The target was an HxlR-type helix-turn-helix protein from Bifidobacterium.

Target sequence: MEKLDIFAKDCPARFPLQVISGKWGLLVILALEKKPLRFSELVHNIGGISERMASQTLKYLEQIGVVRREVLQRSKPPQVYYELTSLGRRFLKPLGELVETVSAHVDTMAYRRG

Starting binder sequence: WARFQRLLARIFRKMYRIAHPDASEKTINKATRIFRRELAKVLERESRKPLGRRRMALSLAHSLFTAMLKVIRTPLN

The predicted pose of the binder on its target:
């Protein structure tokens, strides 16, 4: 399944997502799709996200059980990674459907409300 | 617009089943009814924002996702 490259600097969706800070949750979930990431990697991979917004978003996703924070105690120094839970992974498909559905119907909503 | 709401309700039900895999159809229907009320409020609020179409779509997706999670997190009975 091909996805919009939301990590591209010139991606049209990035600017609206930055303005609507609540949209970082969708970007964070997608950034974690392939593998767990350290906090610095996640901030680097999501162009335009600040560390404060990334931390806030991860805290929220952790609170709702979509993301898990892992501390690898055996490492020196201990390393912290973020990954999708099994619940978070199962949300990937319906989240894609939500984004697609809203995008497809925005124009229709404007013209059909009469 | 009725079709749009039906599509959103179907997506919500998928998410609800993922979050509550043992939920009965009766419980899921109750949650869906609550979501439909929240959906109406979200659509009304978002329609008033002076946003361009691209920003409206992203704002709406965020608000709908938030509303879905709010209902999913609410204990029923």
């Amino acid at each position: 399944m091909e996805k919009l490259d939301i990590f591209a600097k010139d991606c049209p969706a990035r600017f609206p997502l930055q303005v609507i800070s609540g949209k970082w949750g969708l970007l964070v979930i997608l950034a974690l799709e392939k593998k767990p990431l350290r906090f610095s990697e996640l901030v680097h991979n999501i162009g335009g996200i600040s560390e404060r917004m990334a931390s806030q978003t991860l805290k929220y996703l952790e609170q709702i059980g979509v993301v898990r924070r892992e501390v690898l105690q055996r490492s020196k120094p201990p390393q912290v990674y973020y990954e999708l839970t099994s619940l978070g992974r199962r949300f990937l498909k319906p989240l894609g459907e939500l984004v697609e559905t809203v995008s497809a119907h925005v124009d229709t909503m404007a013209y059909r409300r009469g | 617009w009725a079709r749009f709401q039906r599509l959103l309700a179907r997506i919500f039900r998928k998410m609800y089943r993922i979050a509550h895999p043992d939920a009965s159809e009766k419980t899921i229907n109750k949650a869906t009814r609550i979501f439909r009320r929240e959906l109406a409020k979200v659509l009304e609020r978002e329609s008033r924002k002076p946003l361009g179409r691209r920003r409206m779509a992203l704002s709406l997706a965020h608000s709908l996702f938030t509303a879905m999670l709010k209902v999913i997190r609410t204990p029923l009975n």

All structures and outcomes described here were computed, not measured in an assay.

## Step 1: K14->M and R54->K

Binder K14 formed a salt bridge with target E97, while binder R54 only grazed target P12. Together, K14->M and R54->K produced far looser predicted binding than the starting sequence, which remained the parent. The variant could not be placed reliably on the target. Loss of the salt bridge was the likelier cause, although neither replacement was tested alone.

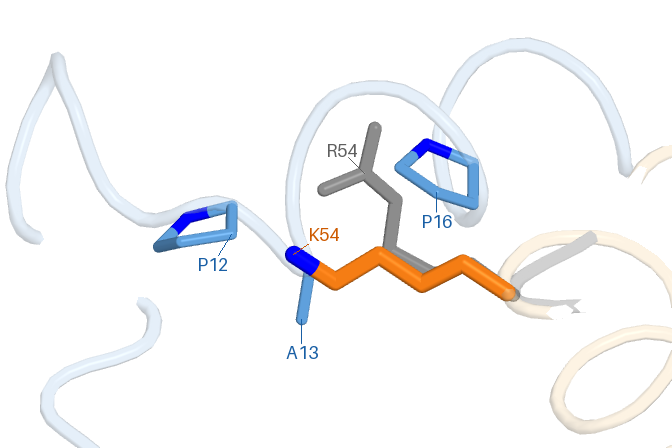
R54->K overlaid on the parent pose, with the old side chain in gray, the new one in orange and target P12, A13 and P16 in blue. Only one of the repeated predictions is pictured each time, with dashes for its possible hydrogen bonds; the text goes by what most predictions agree on, which may be fewer bonds.

## Step 2: H62->E

H62, in binder helix 3, lay against target G22 and K23 and hydrogen-bonded to the G22 backbone. When H62->E was made, predicted recognition of the target deteriorated sharply, and the parent sequence was kept. No dependable binding mode emerged, perhaps because a negative charge was poorly suited to a site beside backbone carbonyls.

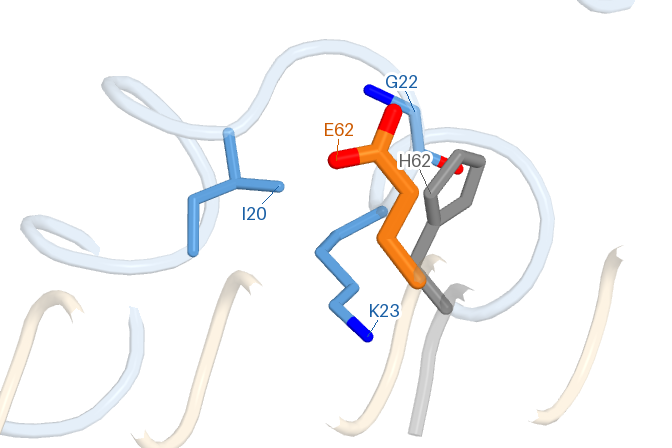
H62->E overlaid on the parent pose, near target I20, G22 and K23.

## Step 3: H62->Q

H62->Q put a neutral amide in place of the same histidine beside target G22 and K23. This variant was predicted to associate more readily and became the parent sequence.

Binder Q62 rested against target K23 and hydrogen-bonded to its backbone. The binder also shifted: its M56 met target V106, its F65 met target G25, and its T66 hydrogen-bonded to the backbone of target G22. Glutamine's flexible, uncharged side chain may have let the whole helix settle more favourably.

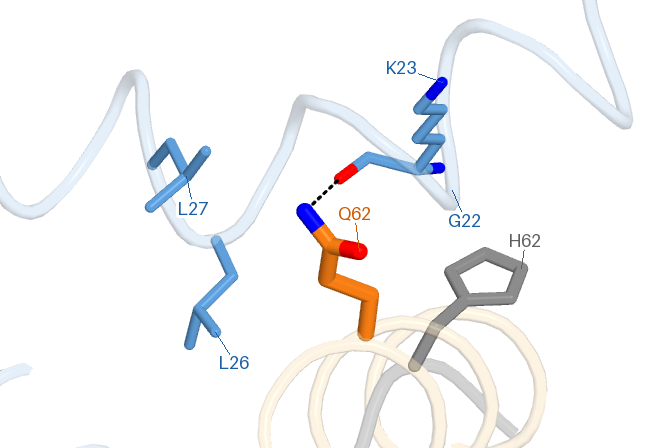
H62->Q beside target G22, K23, L26 and L27.

## Step 4: A61->L

A61, in binder helix 3, sat against target V102. In the prediction, A61->L left the binder holding the target far less tightly, and it was discarded. The complex had no well-defined arrangement. Alanine probably allowed a close approach between helices that left no room for leucine.

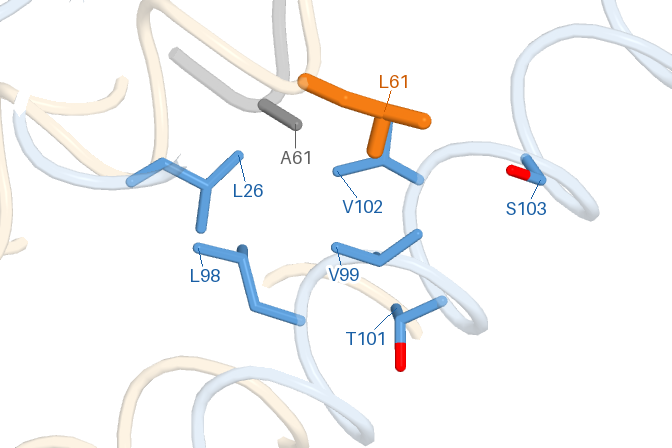
A61->L overlaid on the parent pose, among target L26, L98, V99 and V102.

## Step 5: L60->E

The neighbouring binder residue, L60, also touched target V102. L60->E was classed as strongly reducing predicted affinity and was dropped. No reliable pose was found. Covering a valine with a carboxylate would presumably have cost both hydrophobic contact and hydration of the charge.

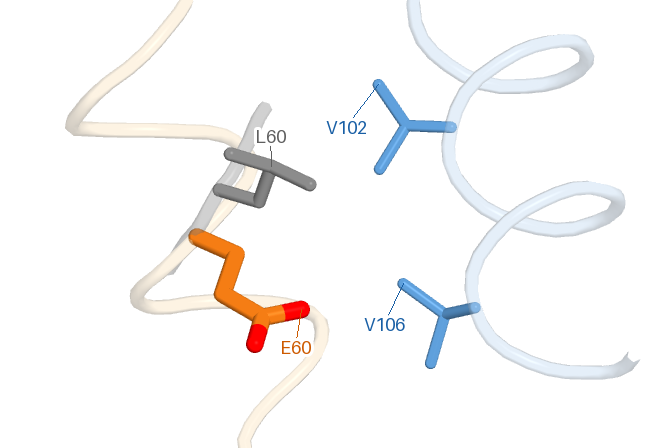
L60->E overlaid on the parent pose, facing target V102 and V106.

## Step 6: M68->W

M68, in binder helix 3, made only glancing contact with target L98. Under M68->W, the modelled interaction was heavily disfavoured, so methionine stayed. The binder's position became uncertain. The light contact did not necessarily signal spare room, and a rigid indole was probably too large for the space.

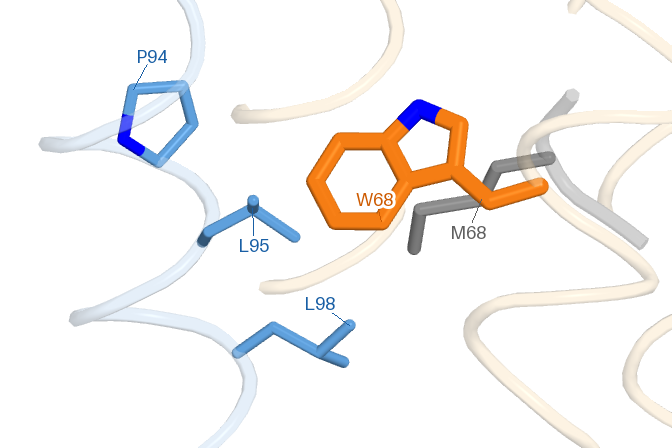
M68->W overlaid on the parent pose, near target P94, L95 and L98.

## Step 7: F4->M

F4, in binder helix 1, lay across target T101, V102 and H105. F4->M produced predicted binding about equivalent to that of the parent sequence, which was retained. Methionine kept the contacts with target V102 and H105 but lost T101, suggesting that a nonpolar side chain could serve here without an aromatic ring.

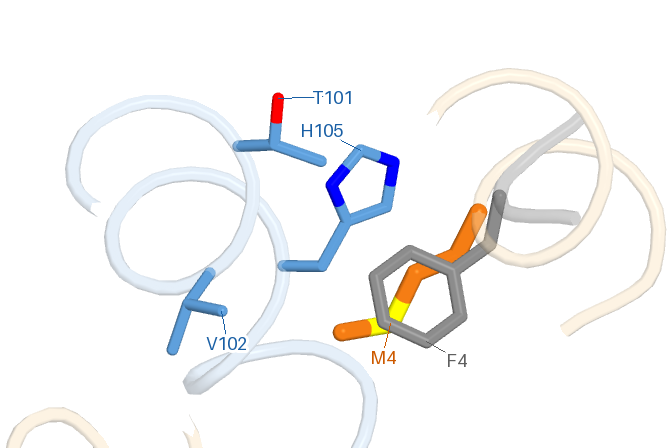
F4->M beside target T101, V102 and H105.

## Step 8: F4->Y and I11->H

F4->Y added a hydroxyl to the binder ring facing target T101, V102 and H105, while I11->H replaced a helix 1 residue nestled against target P94, E97 and L98. With both made, predicted recognition deteriorated greatly, and neither was kept. No trustworthy complex resulted. A polar imidazole on a largely hydrophobic patch was a plausible cause, but the tyrosine could not be excluded.

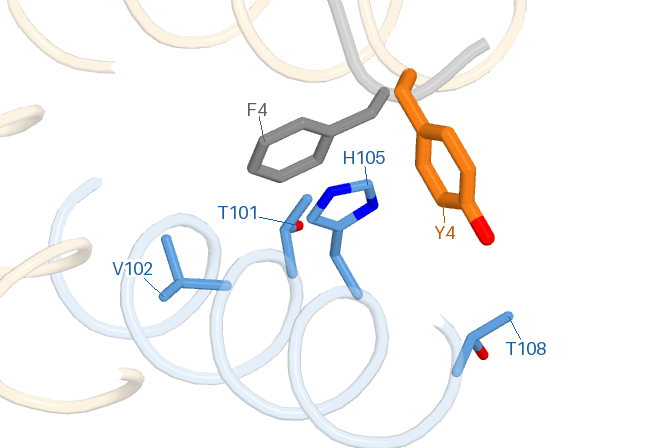
F4->Y overlaid on the parent pose, near target T101, V102, H105 and T108.

## Step 9: K14->R

K14->R replaced the helix 1 lysine that paired with target E97. The variant was expected to associate about as readily as the parent sequence and was not adopted. Arginine preserved the salt bridge and added contact with target P94. Either long, positively charged side chain apparently suited the glutamate.

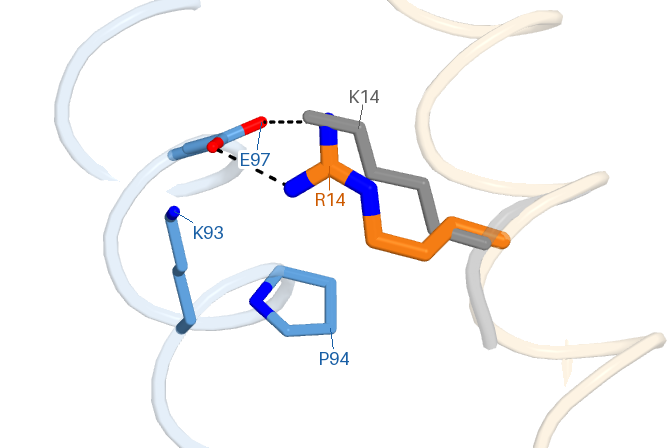
K14->R beside target K93, P94 and E97.

## Step 10: L60->S

L60->S put a small polar residue where the binder's leucine had covered target V102. It left the binder with a far weaker predicted hold on the target, and leucine was kept. Again, no reliable pose emerged. Since uncharged serine fared poorly, as glutamate had, lost hydrophobic packing was the simplest explanation for both.

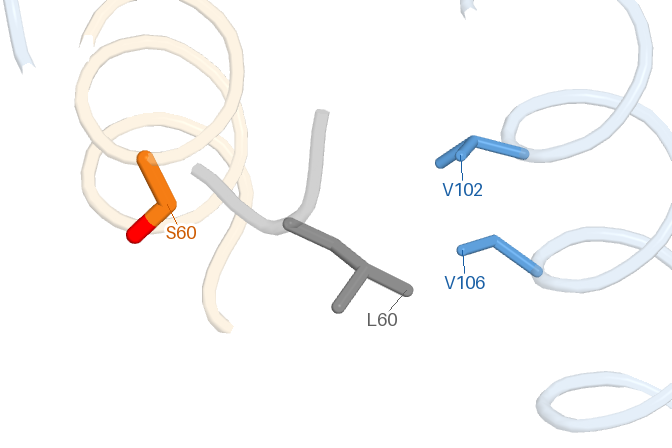
L60->S overlaid on the parent pose, facing target V102 and V106.

## Step 11: T66->A

T66, in binder helix 3, touched target G22 and hydrogen-bonded to its backbone. T66->A was predicted to enhance affinity and entered the parent sequence. Alanine kept the contact without the hydrogen bond. Its small size and strong helical preference may have been worth more than that bond beside a glycine, where chains can approach closely.

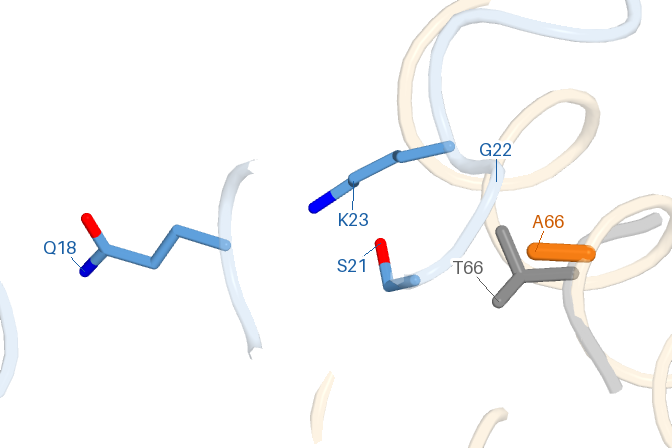
T66->A beside target Q18, S21, G22 and K23.

## Step 12: Q62->I

Binder Q62 now contacted target K23 and L27 and still hydrogen-bonded to the K23 backbone. Under Q62->I, the computed interaction was strongly disfavoured, and glutamine stayed.

Isoleucine retained only the packing against target K23. Binder A66 also lost contact with target G22, and binder L69 with target Y60. Branching close to the backbone may have disturbed the seating of this stretch of helix.

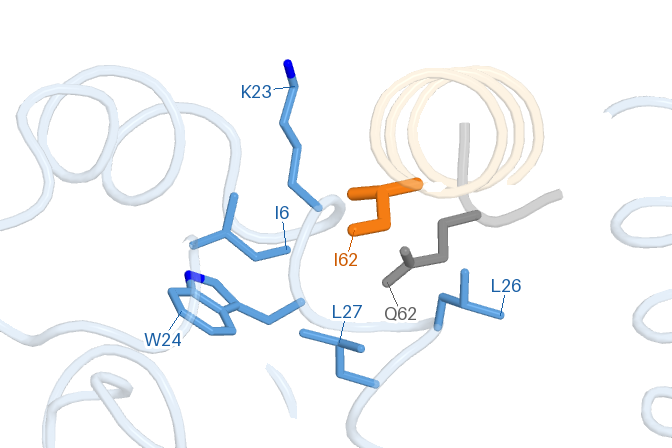
Q62->I among target I6, K23, W24, L26 and L27.

## Step 13: W1->S

W1, in the loop at the binder's N-terminus, leaned on target M109. Compared with the parent sequence, W1->S produced tighter predicted binding and was carried forward. Serine merely brushed target H105, so the contacts did not explain the gain.

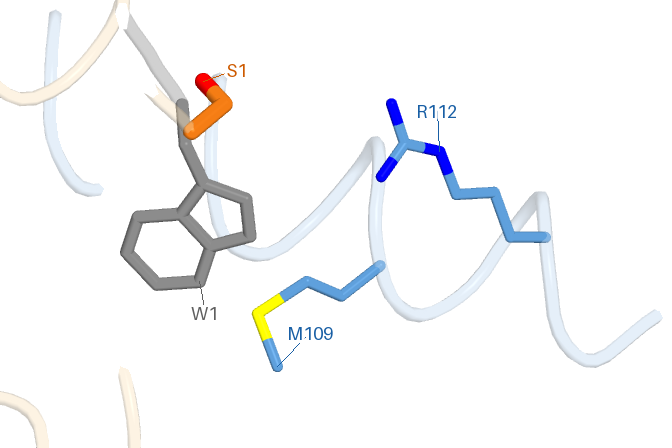
W1->S with target M109 and R112.

## Step 14: A57->S and R73->A

In binder helix 3, A57 touched target V106, and R73 lay against target Y60 and I64. When A57->S and R73->A were made together, predicted recognition deteriorated severely, and both were discarded. The variant had no confidently defined position. A hydroxyl against valine, the loss of a long packing side chain, or both could have been responsible.

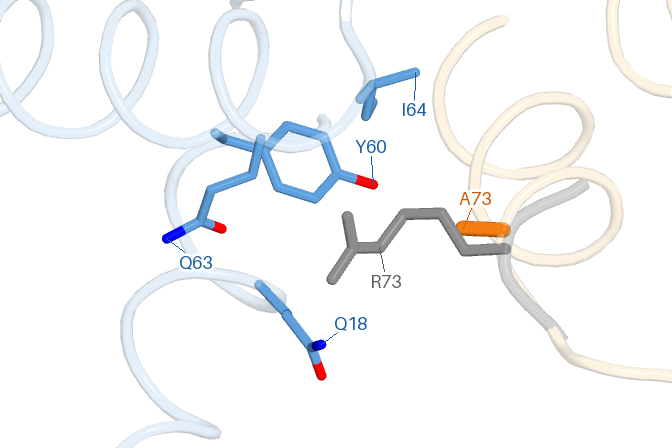
R73->A overlaid on the parent pose, near target Q18, Y60, Q63 and I64.

## Step 15: R73->L

R73->L exchanged the binder arginine beside target Y60 and I64 for a nonpolar residue. The variant was modelled as associating about as readily as the parent sequence, which stood. Leucine kept both contacts and added target I6 and A13, while binder L69 lost target I64. The positive charge therefore seemed dispensable, and the packing changes may have offset one another.

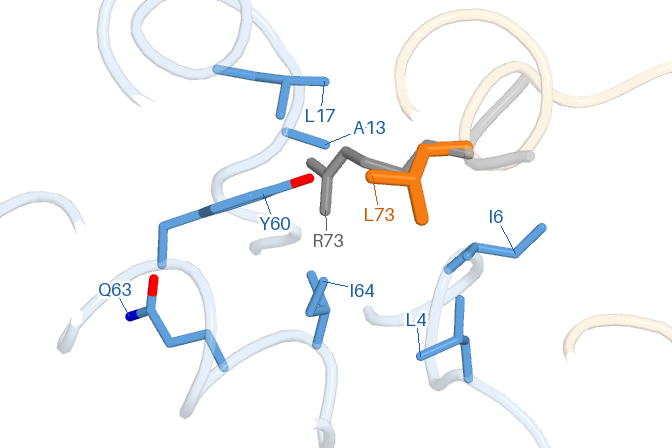
R73->L among target I6, A13, Y60 and I64.

## Step 16: L8->V and R73->F

L8, in binder helix 1, scarcely reached target L98 and T101, while binder R73 still lay against target Y60 and I64. According to the prediction, L8->V and R73->F left the binder holding the target more tightly, and both joined the parent sequence.

Binder V8 packed against target L98, and binder F73 against target I64, L87 and F91, although binder M56 lost target M109. Better hydrophobic packing was the likely reason, but the credit could not be divided between the replacements.

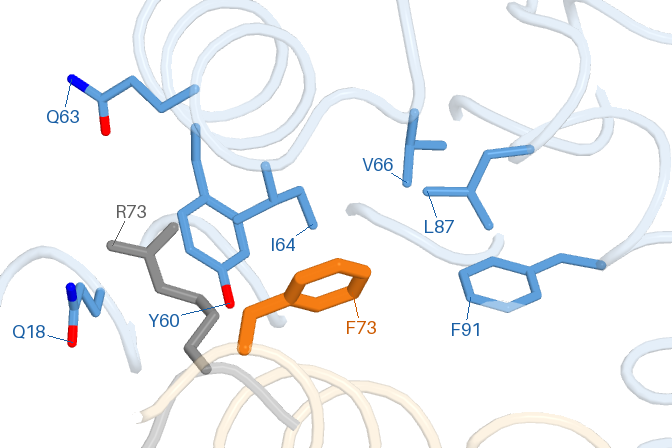
R73->F among target Y60, I64, L87 and F91.

## Step 17: L7->I

L7, in binder helix 1, rested on target T101. L7->I was classed as roughly neutral for predicted affinity and was not retained. Isoleucine made the same contact, suggesting that either isomer fitted. Elsewhere, binder R53 gained a salt bridge to target D107, without evident net benefit.

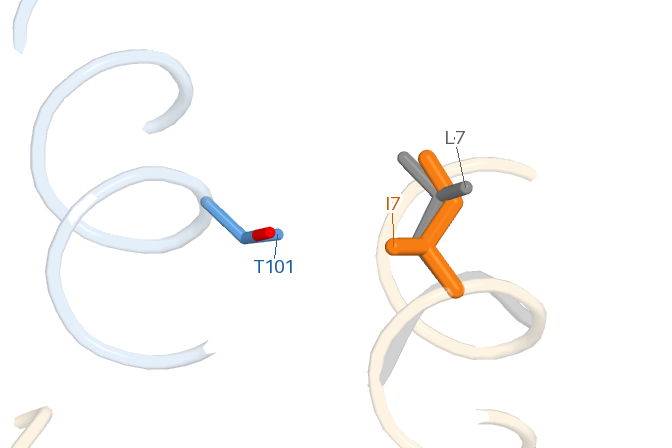
L7->I beside target T101.

## Step 18: Q62->M

By this stage, binder Q62 only skimmed target K23, W24, L26 and L27. Under Q62->M, the predicted interaction was essentially unaffected, and glutamine remained. Methionine packed against target K23, W24 and L27. A hydrogen bond thus appeared unnecessary in this parent sequence, and the earlier result with isoleucine more likely reflected shape than hydrophobicity.

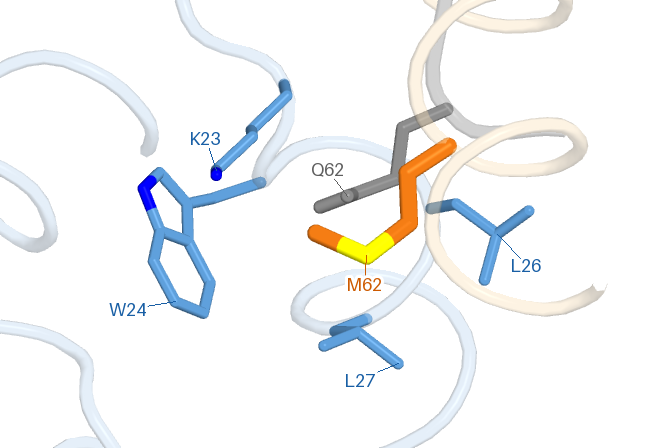
Q62->M beside target K23, W24, L26 and L27.

## Step 19: M15->F

M15, in binder helix 1, contacted target F91, P94 and L95. M15->F produced much the same predicted binding as the parent sequence and was not adopted. Phenylalanine met the same residues, but binder V8 lost target L98 and binder F73 lost target L87. The site seemed to accept a ring at some cost to other packing.

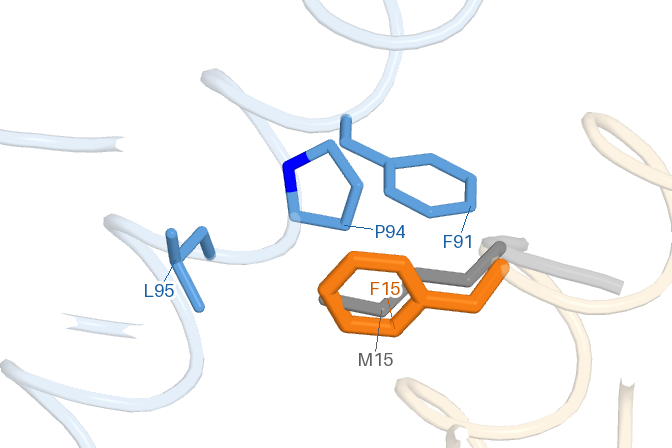
M15->F beside target F91, P94 and L95.

## The resulting design

The best design was the parent sequence established in step 16. It carried W1->S, L8->V, H62->Q, T66->A and R73->F, and was predicted to bind far better than the starting sequence, with a confidently modelled interface.

Final binder sequence: SARFQRLVARIFRKMYRIAHPDASEKTINKATRIFRRELAKVLERESRKPLGRRRMALSLAQSLFAAMLKVIFTPLN

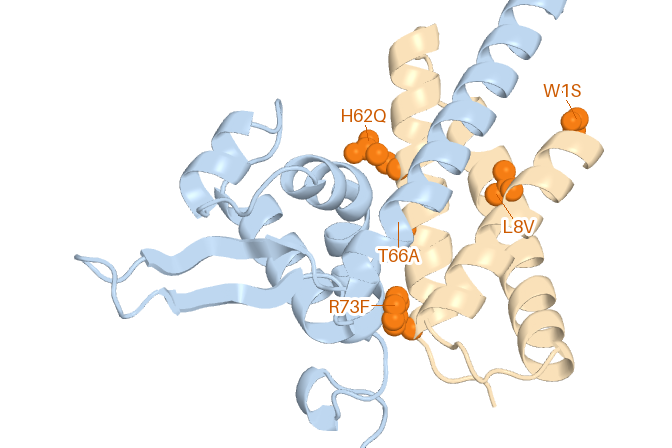
The whole final complex, with the target in pale blue, the binder in pale orange and side chains that differ from the start as orange spheres.

The predictions favoured a mostly hydrophobic face built from two binder helices. In helix 1, F4, L7, V8, I11, M15 and I18 followed the target surface from R90 to H105. Methionine and phenylalanine both served at binder positions 4 and 15, leucine or isoleucine at 7, and lysine or arginine at 14, opposite target E97.

In binder helix 3, the predictions favoured leucine at 60 and alanine at 61 against target V102, and alanine at 66 against target G22. Binder position 62 did best with a flexible, uncharged side chain, glutamine or methionine. Binder R53, M56 and A57 covered target V106, binder L64 and M68 met target L98, and binder F65 lay among target G25, L26, I29 and L95. Binder L69 and a sizeable side chain at 73 covered target I64, with phenylalanine favoured at 73 when accompanied by valine at 8.

The predictions weighed against polar residues at binder position 60, added bulk at 61 or 68, and glutamate or isoleucine at 62, and they preferred serine to tryptophan at 1. Removing the charge at 14, adding polarity at 11 or 57, and truncating 73 also looked risky, although each was tested only alongside another replacement.